# Mutating a nanobody against a DinB-like protein

The target was a DinB-like domain-containing protein from Mucilaginibacter, possibly a single domain of it. All structures and binding outcomes here were computed, and no measured affinities back them.

Target sequence: MNIASERRAIDEALNRYRRLIDDISDERFIQTPLNGGWSYAEVYDHVLKATLKASIALERCTNNVCPPTKDGPTLAGYYILLTGSFPPFKVKASPEMEADVKRIDKEEAKNLIVKVRKRIDGIVGTIKNAKPQWRYKHPRMGMLNAGQWLKFIRIHLQHHLKQLERIRESFNRN

Starting nanobody: QVQLVESGGGLVQVGGSLRLSCVVSGSTIRGSNMGWYRQAPGKRREMVADIDDGDETFYAGSVKGRFTISRDNAKKTSYLQMNNVKPEDTGVYYCRLFNGDEYWGQGTQVTVSS

Backbone model:
Amino acid sequence: MNIASERRAIDEALNRYRRLIDDISDERFIQTPLNGGWSYAEVYDHVLKATLKASIALERCTNNVCPPTKDGPTLAGYYILLTGSFPPFKVKASPEMEADVKRIDKEEAKNLIVKVRKRIDGIVGTIKNAKPQWRYKHPRMGMLNAGQWLKFIRIHLQHHLKQLERIRESFNRN
Amino acid sequence: QVQLVESGGGLVQVGGSLRLSCVVSGSTIRGSNMGWYRQAPGKRREMVADIDDGDETFYAGSVKGRFTISRDNAKKTSYLQMNNVKPEDTGVYYCRLFNGDEYWGQGTQVTVSS
Repeated sequence: MNIASERRAIDEALNRYRRLIDDISDERFIQTPLNGGWSYAEVYDHVLKATLKASIALERCTNNVCPPTKDGPTLAGYYILLTGSFPPFKVKASPEMEADVKRIDKEEAKNLIVKVRKRIDGIVGTIKNAKPQWRYKHPRMGMLNAGQWLKFIRIHLQHHLKQLERIRESFNRN
Repeated sequence: QVQLVESGGGLVQVGGSLRLSCVVSGSTIRGSNMGWYRQAPGKRREMVADIDDGDETFYAGSVKGRFTISRDNAKKTSYLQMNNVKPEDTGVYYCRLFNGDEYWGQGTQVTVSS
């Protein structure tokens, strides 16, 4: 696990989220695509808030506040960590997740990017102090340590960048 | 507007006890993560105790068995019970609420006299 490489990839992903906002009109940002699914606004809301939640799990793993464990990632967790991709046979948003997602405006999305960057910058330097046995549960990936939580954040951000590109392509076909 | 107000800090003798309170206004605390952090002069702010949205509790090794985090959702209050305090417990104690957004109190000073 190369923490510096993961941090750089996260920074680059966040830069792409930020730049993309400038290429989208306010009207288009909240517009539902013709074939359904989330708008740009909803994807930004989901992924940035999910990253903030994941940062709490990471923070716990860098503070000796979790009971140590030898339990590790699930098979799906190892697959995601190894390949850098979510499996293609998973996962639509649950009805509860769709109910929580909001059509935020572009200014709110920009503010969330700043908050995420601050969180990551503030906690990444403490990962070197984390022991591998300090793990926190991810609902699908199992018990992850601090480095694996950071890697999950990178993978998740990149996953949703691909979703934003598909949304852009869907609008360009019309 | 969400606000967090800590109280209960002050001077306490080694081996003594102190109870910190954090009252939240402008939001529910039900289903949120609540935490207590401390910062001694010249040191980084560190997590002391945390209670997750399912009420599972987490403690730093240095305070485990001596401190207890709890909350009362009806009163929108988080508590830190500090027992058998030591000189290294001296610092400013901050309450944190996390519900997707992060909110901090202004802190309360705890000073353990040797």

Residues are numbered sequentially along each chain, not by an antibody scheme.

The nanobody started against a largely basic, helical surface and an adjoining loop. In CDR3, F98 rested on target L52, K53 and I56, while R96, D101 and E102 formed salt bridges with target E59, K115 and R119, respectively. Target R60 engaged N33 of CDR1 and D50 of CDR2. Framework Y37 and M47 met target E59, and F58 of CDR2 covered target loop residues V65, C66 and Y136.

Each mutant was built from and compared with the parent, the best design up to that point.

## 1. F58→M

The binder's F58 lay against target V65, C66 and Y136. With methionine there, the modelled interaction got stronger, and this mutant became the parent.

M58 kept those contacts and added target R60, which also gained a salt bridge from binder D52 and a backbone hydrogen bond involving binder E56. Binder N33 traded its bond to R60 for packing on target I56. A flexible hydrophobic chain may fit this spot better than a rigid ring.

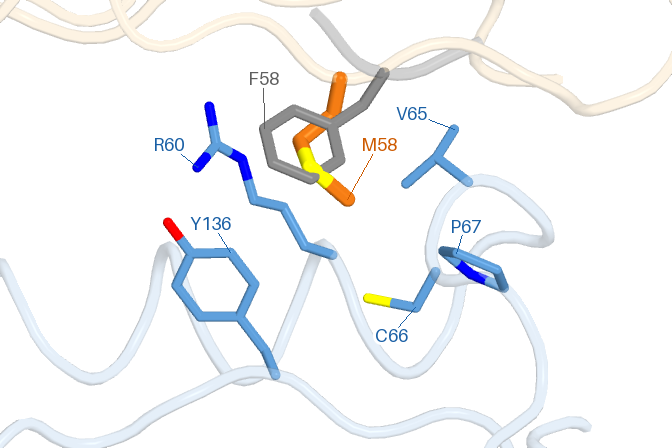
F58→M beside target R60, V65, C66, P67 and Y136, with the old side chain gray, the new one orange and target residues blue. The close-ups each come from a single predicted structure, whose polar contacts are dashed; the discussion ignores those that don't recur across predictions.

## 2. G100→L

G100 in CDR3 only grazed target L52 and K115. The leucine mutant was predicted to bind worse and was dropped.

L100 reached target K49, but binder E56 lost its backbone bond to target R60. Glycine may allow a loop shape that leucine strains.

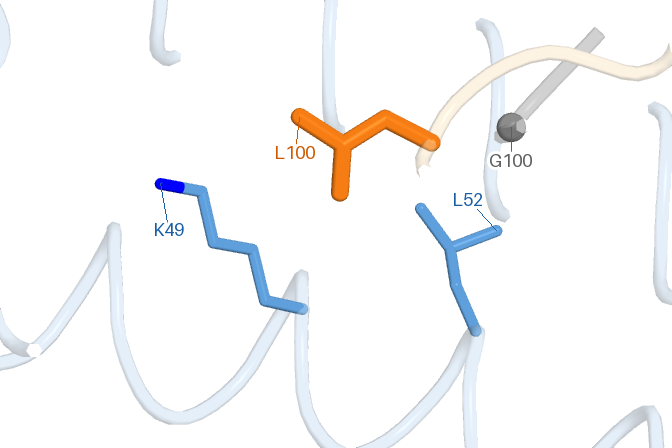
G100→L with target K49 and L52.

## 3. G54→D

G54 in CDR2 had no consistent contact with the target. Aspartate improved predicted binding and was carried forward.

D54 itself only brushed target K53, but binder D52 switched its salt bridge from target R60 to K53. The benefit probably came from extra negative charge near a basic patch.

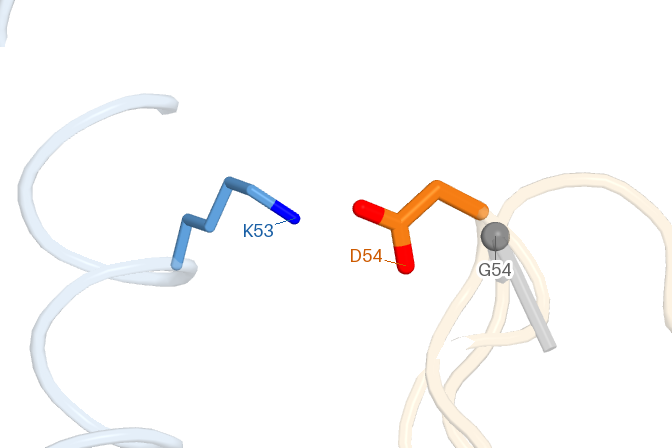
G54→D near target K53.

## 4. F98→W

In the parent, F98 of CDR3 sat against target I56 and R119. Tryptophan made the modelled interaction much weaker, so phenylalanine stayed.

No reliable binding geometry emerged, leaving no contacts to inspect. The larger ring may have been too bulky for this central position.

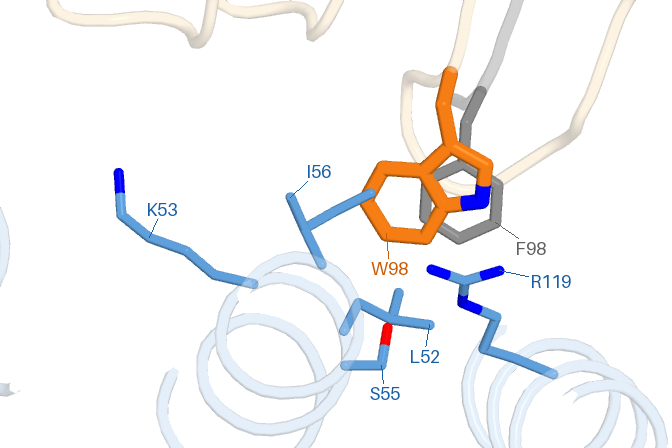
F98→W among target L52, K53, S55, I56 and R119.

## 5. N33→Y

N33 in CDR1 leaned on target I56. Tyrosine left predicted binding essentially unchanged and was not adopted.

Y33 still touched I56. Binder D52 and D54 gained salt bridges to target R60 and K53, while framework Y37 and M47 let go of target E59. The gains and losses may have cancelled.

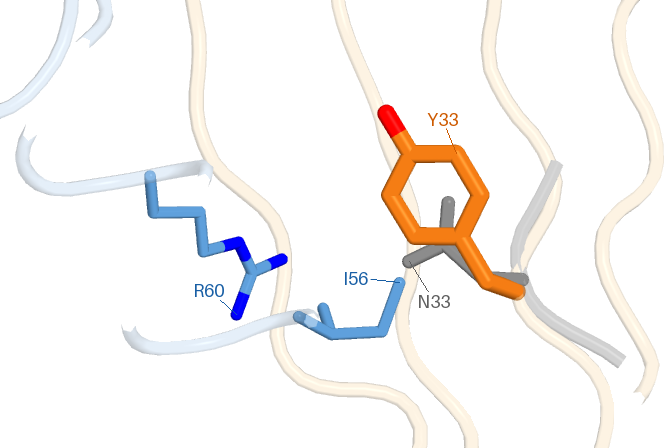
N33→Y with target I56 and R60.

## 6. M58→F

The binder's M58 contacted target R60, V65, C66 and Y136. Restoring phenylalanine weakened the modelled interaction, and methionine was retained.

The ring touched the same residues, but binder D52 and D53 lost their salt bridges to target K53, and binder E56 its backbone bond to R60. As in mutant 1, position 58 seemed to influence how the rest of CDR2 settled.

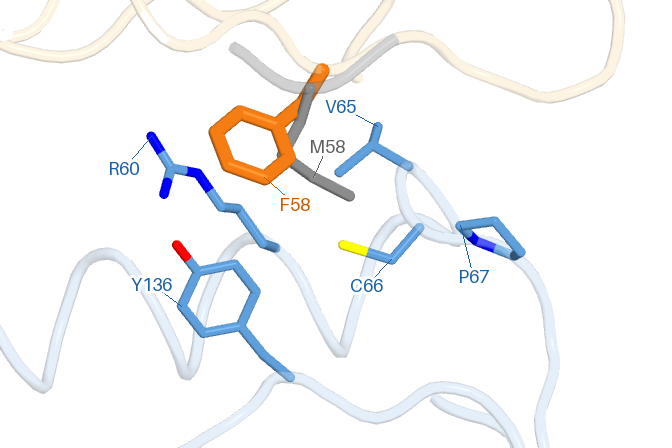
M58→F against target R60, V65, C66, P67 and Y136.

## 7. D52→E, R96→Q and G100→P

Binder D52 paired with target K53. In CDR3, R96 paired with target E59 while lying near the like-charged R119, and G100 skimmed target L52 and K115. This mutant was predicted to bind far worse and was discarded.

It could not be placed on the target with confidence. Losing the E59 salt bridge or stiffening CDR3 with proline could have been responsible, but the mutations were not separated.

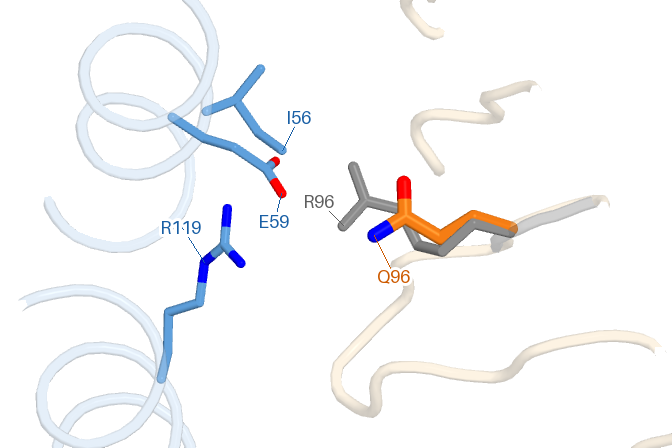
R96→Q laid onto the parent's pose, with target I56, E59 and R119.

## 8. D52→E and D54→Y

In CDR2, D52 formed a salt bridge with target K53, which D54 touched lightly. Predicted binding got worse, so the parent stood.

E52 turned to target R60, and Y54 found no lasting partner. Binder D53 also lost its bridge to K53, and binder E56 its backbone bond to R60. Reduced negative charge around K53 is a plausible cause, though either mutation could have contributed.

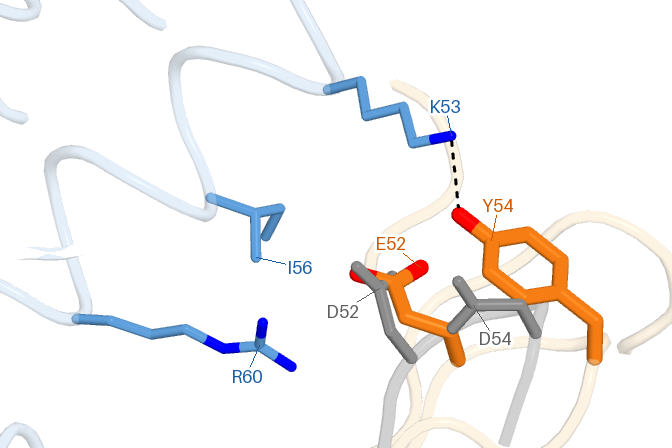
D52→E and D54→Y with target K53, I56 and R60.

## 9. D101→L and E102→D

These CDR3 acids bridged to target K115 and R119, respectively, with E102 also close to the like-charged target E59. The modelled interaction weakened sharply, and neither mutation was kept.

L101 still lay against K115 but could not pair with its charge, and the shorter D102 hardly reached R119. Framework contacts with target E59 disappeared too. New CDR2 salt bridges apparently could not compensate for loosening this side of the interface.

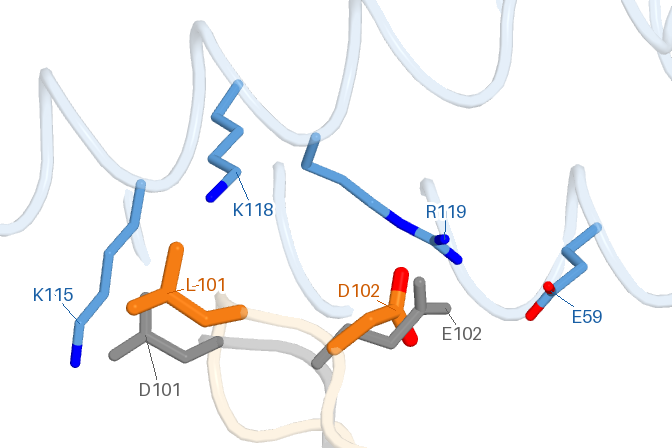
D101→L and E102→D with target E59, K115, K118 and R119.

## 10. F98→W, G100→E and D101→W

Within CDR3, F98 contacted target I56 and R119, G100 lightly met target L52 and K115, and D101 was salt-bridged to K115. The combination was predicted to bind much worse and was set aside.

No dependable pose was found. F98→W alone had done the same in mutant 4, so this revealed little about the other mutations.

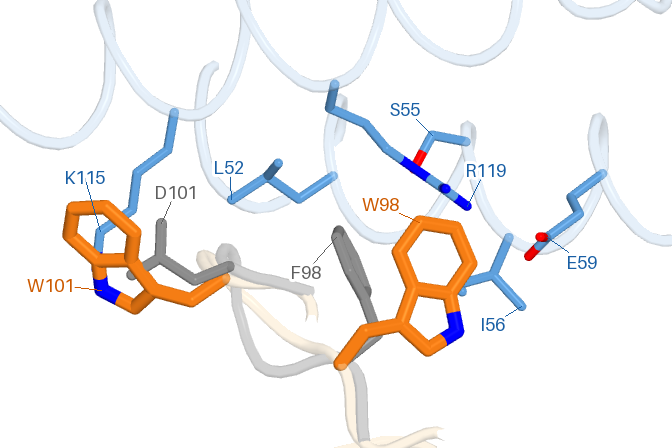
F98→W and D101→W laid onto the parent's pose, with target L52, S55, I56, E59, K115 and R119.

## 11. M58→D

Binder M58 spanned target R60, V65, C66 and Y136. With aspartate, predicted binding fell steeply, and the parent was unchanged.

D58 touched only R60, and framework Y37 and M47 lost target E59. A short, charged side chain probably could not cover the hydrophobic loop patch, even with an arginine nearby.

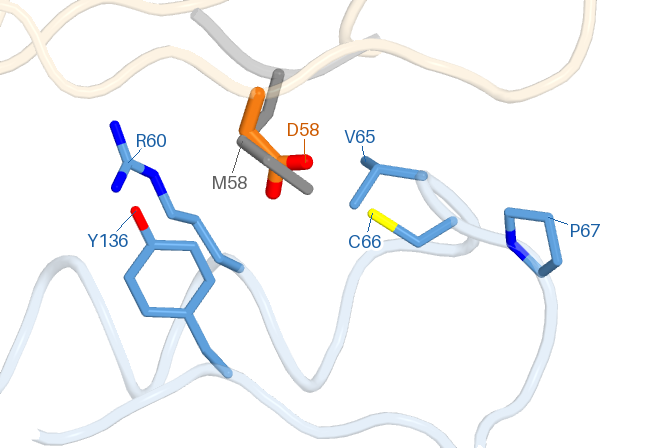
M58→D beside target R60, V65, C66, P67 and Y136.

## 12. D53→E and E102→L

Binder D53 paired with target K53, and binder E102 paired with target R119 while sitting near the acidic target E59. Together the mutations strengthened the modelled interaction, giving a new parent.

E53 preserved the bridge to K53, although binder D52 lost its own. L102 nestled against target I56 and R119. Hydrophobic contact and relief of repulsion from E59 may have outweighed the lost R119 salt bridge, but neither mutation was tested alone.

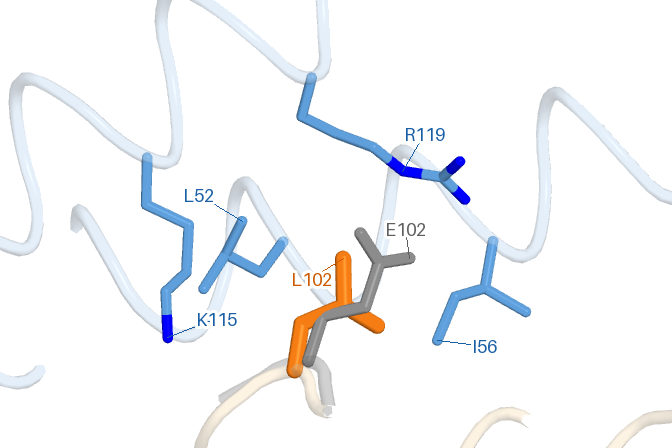
E102→L with target L52, I56, K115 and R119, the old binder laid onto the new pose.

## 13. N33→D, E53→D and F98→L

In this parent, binder N33 hydrogen-bonded to target R60, binder E53 paired with target K53, and F98 rested on target L52, K53 and I56. The mutant was predicted to bind better and became the parent.

D33 formed salt bridges with both K53 and R60, D53 held on to K53, and the smaller L98 stayed against L52 and K53. Binder D52 and D54 reached target Y136 and K137, respectively. An acid between basic residues is an appealing explanation, though the credit cannot be divided among the mutations.

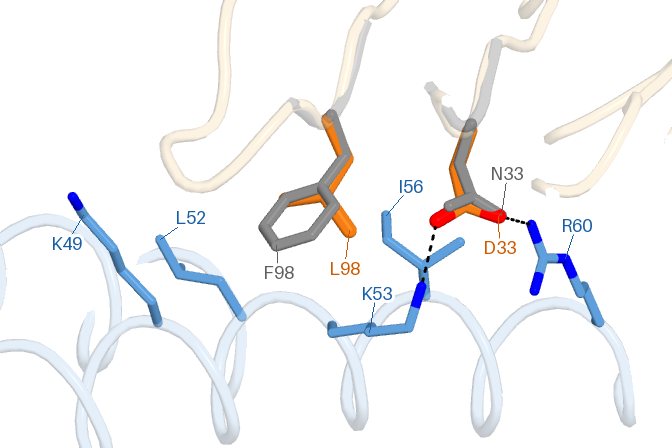
F98→L and N33→D with target K49, L52, K53, I56 and R60.

## 14. D101→L

D101 in CDR3 lay along target K115 and paired with its charge. Leucine made the modelled interaction far weaker, so aspartate remained.

The mutant had no trustworthy pose. Every mutant that removed D101 fared much worse in the predictions, and this isolated change suggested that its salt bridge anchored CDR3.

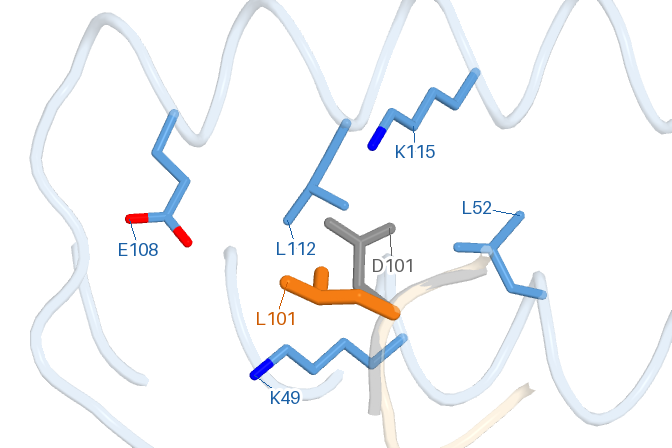
D101→L with target K49, L52, E108, L112 and K115.

## 15. Y59→M

The backbone of binder Y59 in CDR2 hydrogen-bonded to the backbone of target V65. Predicted binding stayed about level with methionine, and tyrosine was kept.

M59 only grazed target N64 and V65, while binder M47 gained a backbone hydrogen bond with target N63. One main-chain contact may have made up for another.

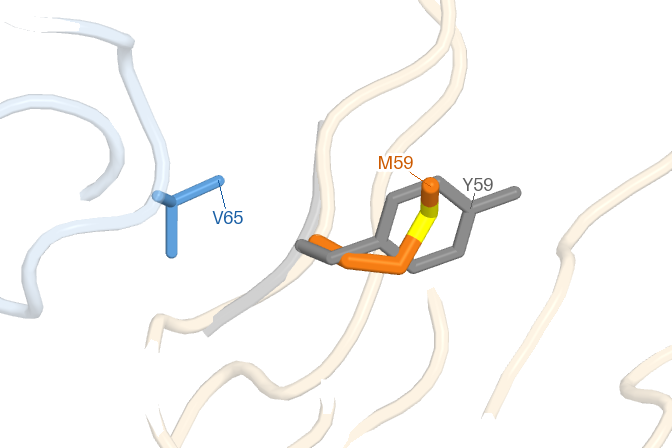
Y59→M next to target V65.

## What the target wants from a binder

The best design was mutant 13, predicted to bind far better than the start, with a confidently modelled interface. It carried N33→D, G54→D, F58→M, F98→L and E102→L.

Final nanobody: QVQLVESGGGLVQVGGSLRLSCVVSGSTIRGSDMGWYRQAPGKRREMVADIDDDDETMYAGSVKGRFTISRDNAKKTSYLQMNNVKPEDTGVYYCRLLNGDLYWGQGTQVTVSS

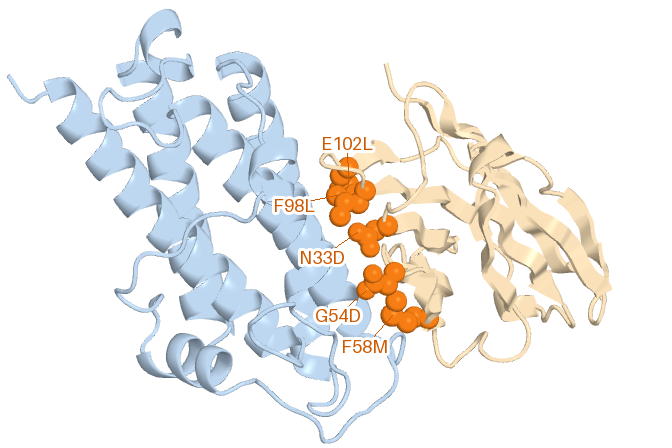
The final complex, with the target pale blue, the binder pale orange and side chains that differ from the start as orange spheres.

The predictions favored acids facing the target's basic residues. In the final design, binder D33, D50 and D53 engaged target K53 and R60, while binder D52, D54 and E56 surrounded target K137. In CDR3, D101 paired with target K115, the charge interaction best supported by a single mutation.

Between these charges, the models favored moderately sized hydrophobic side chains. Methionine at binder position 58, against target R60, V65 and Y136, outperformed both phenylalanine and aspartate. Leucines at 98 and 102 covered target L52 and the neighboring K53 and R119, though both arrived alongside other mutations. Framework Y37 and M47 held target E59, and binder Y59 made a backbone bond to target V65.

The predictions argued against removing the acid at binder position 101, putting tryptophan at 98 or aspartate at 58, and replacing G100 with leucine. Tyrosine at 33 and methionine at 59 offered no computed advantage.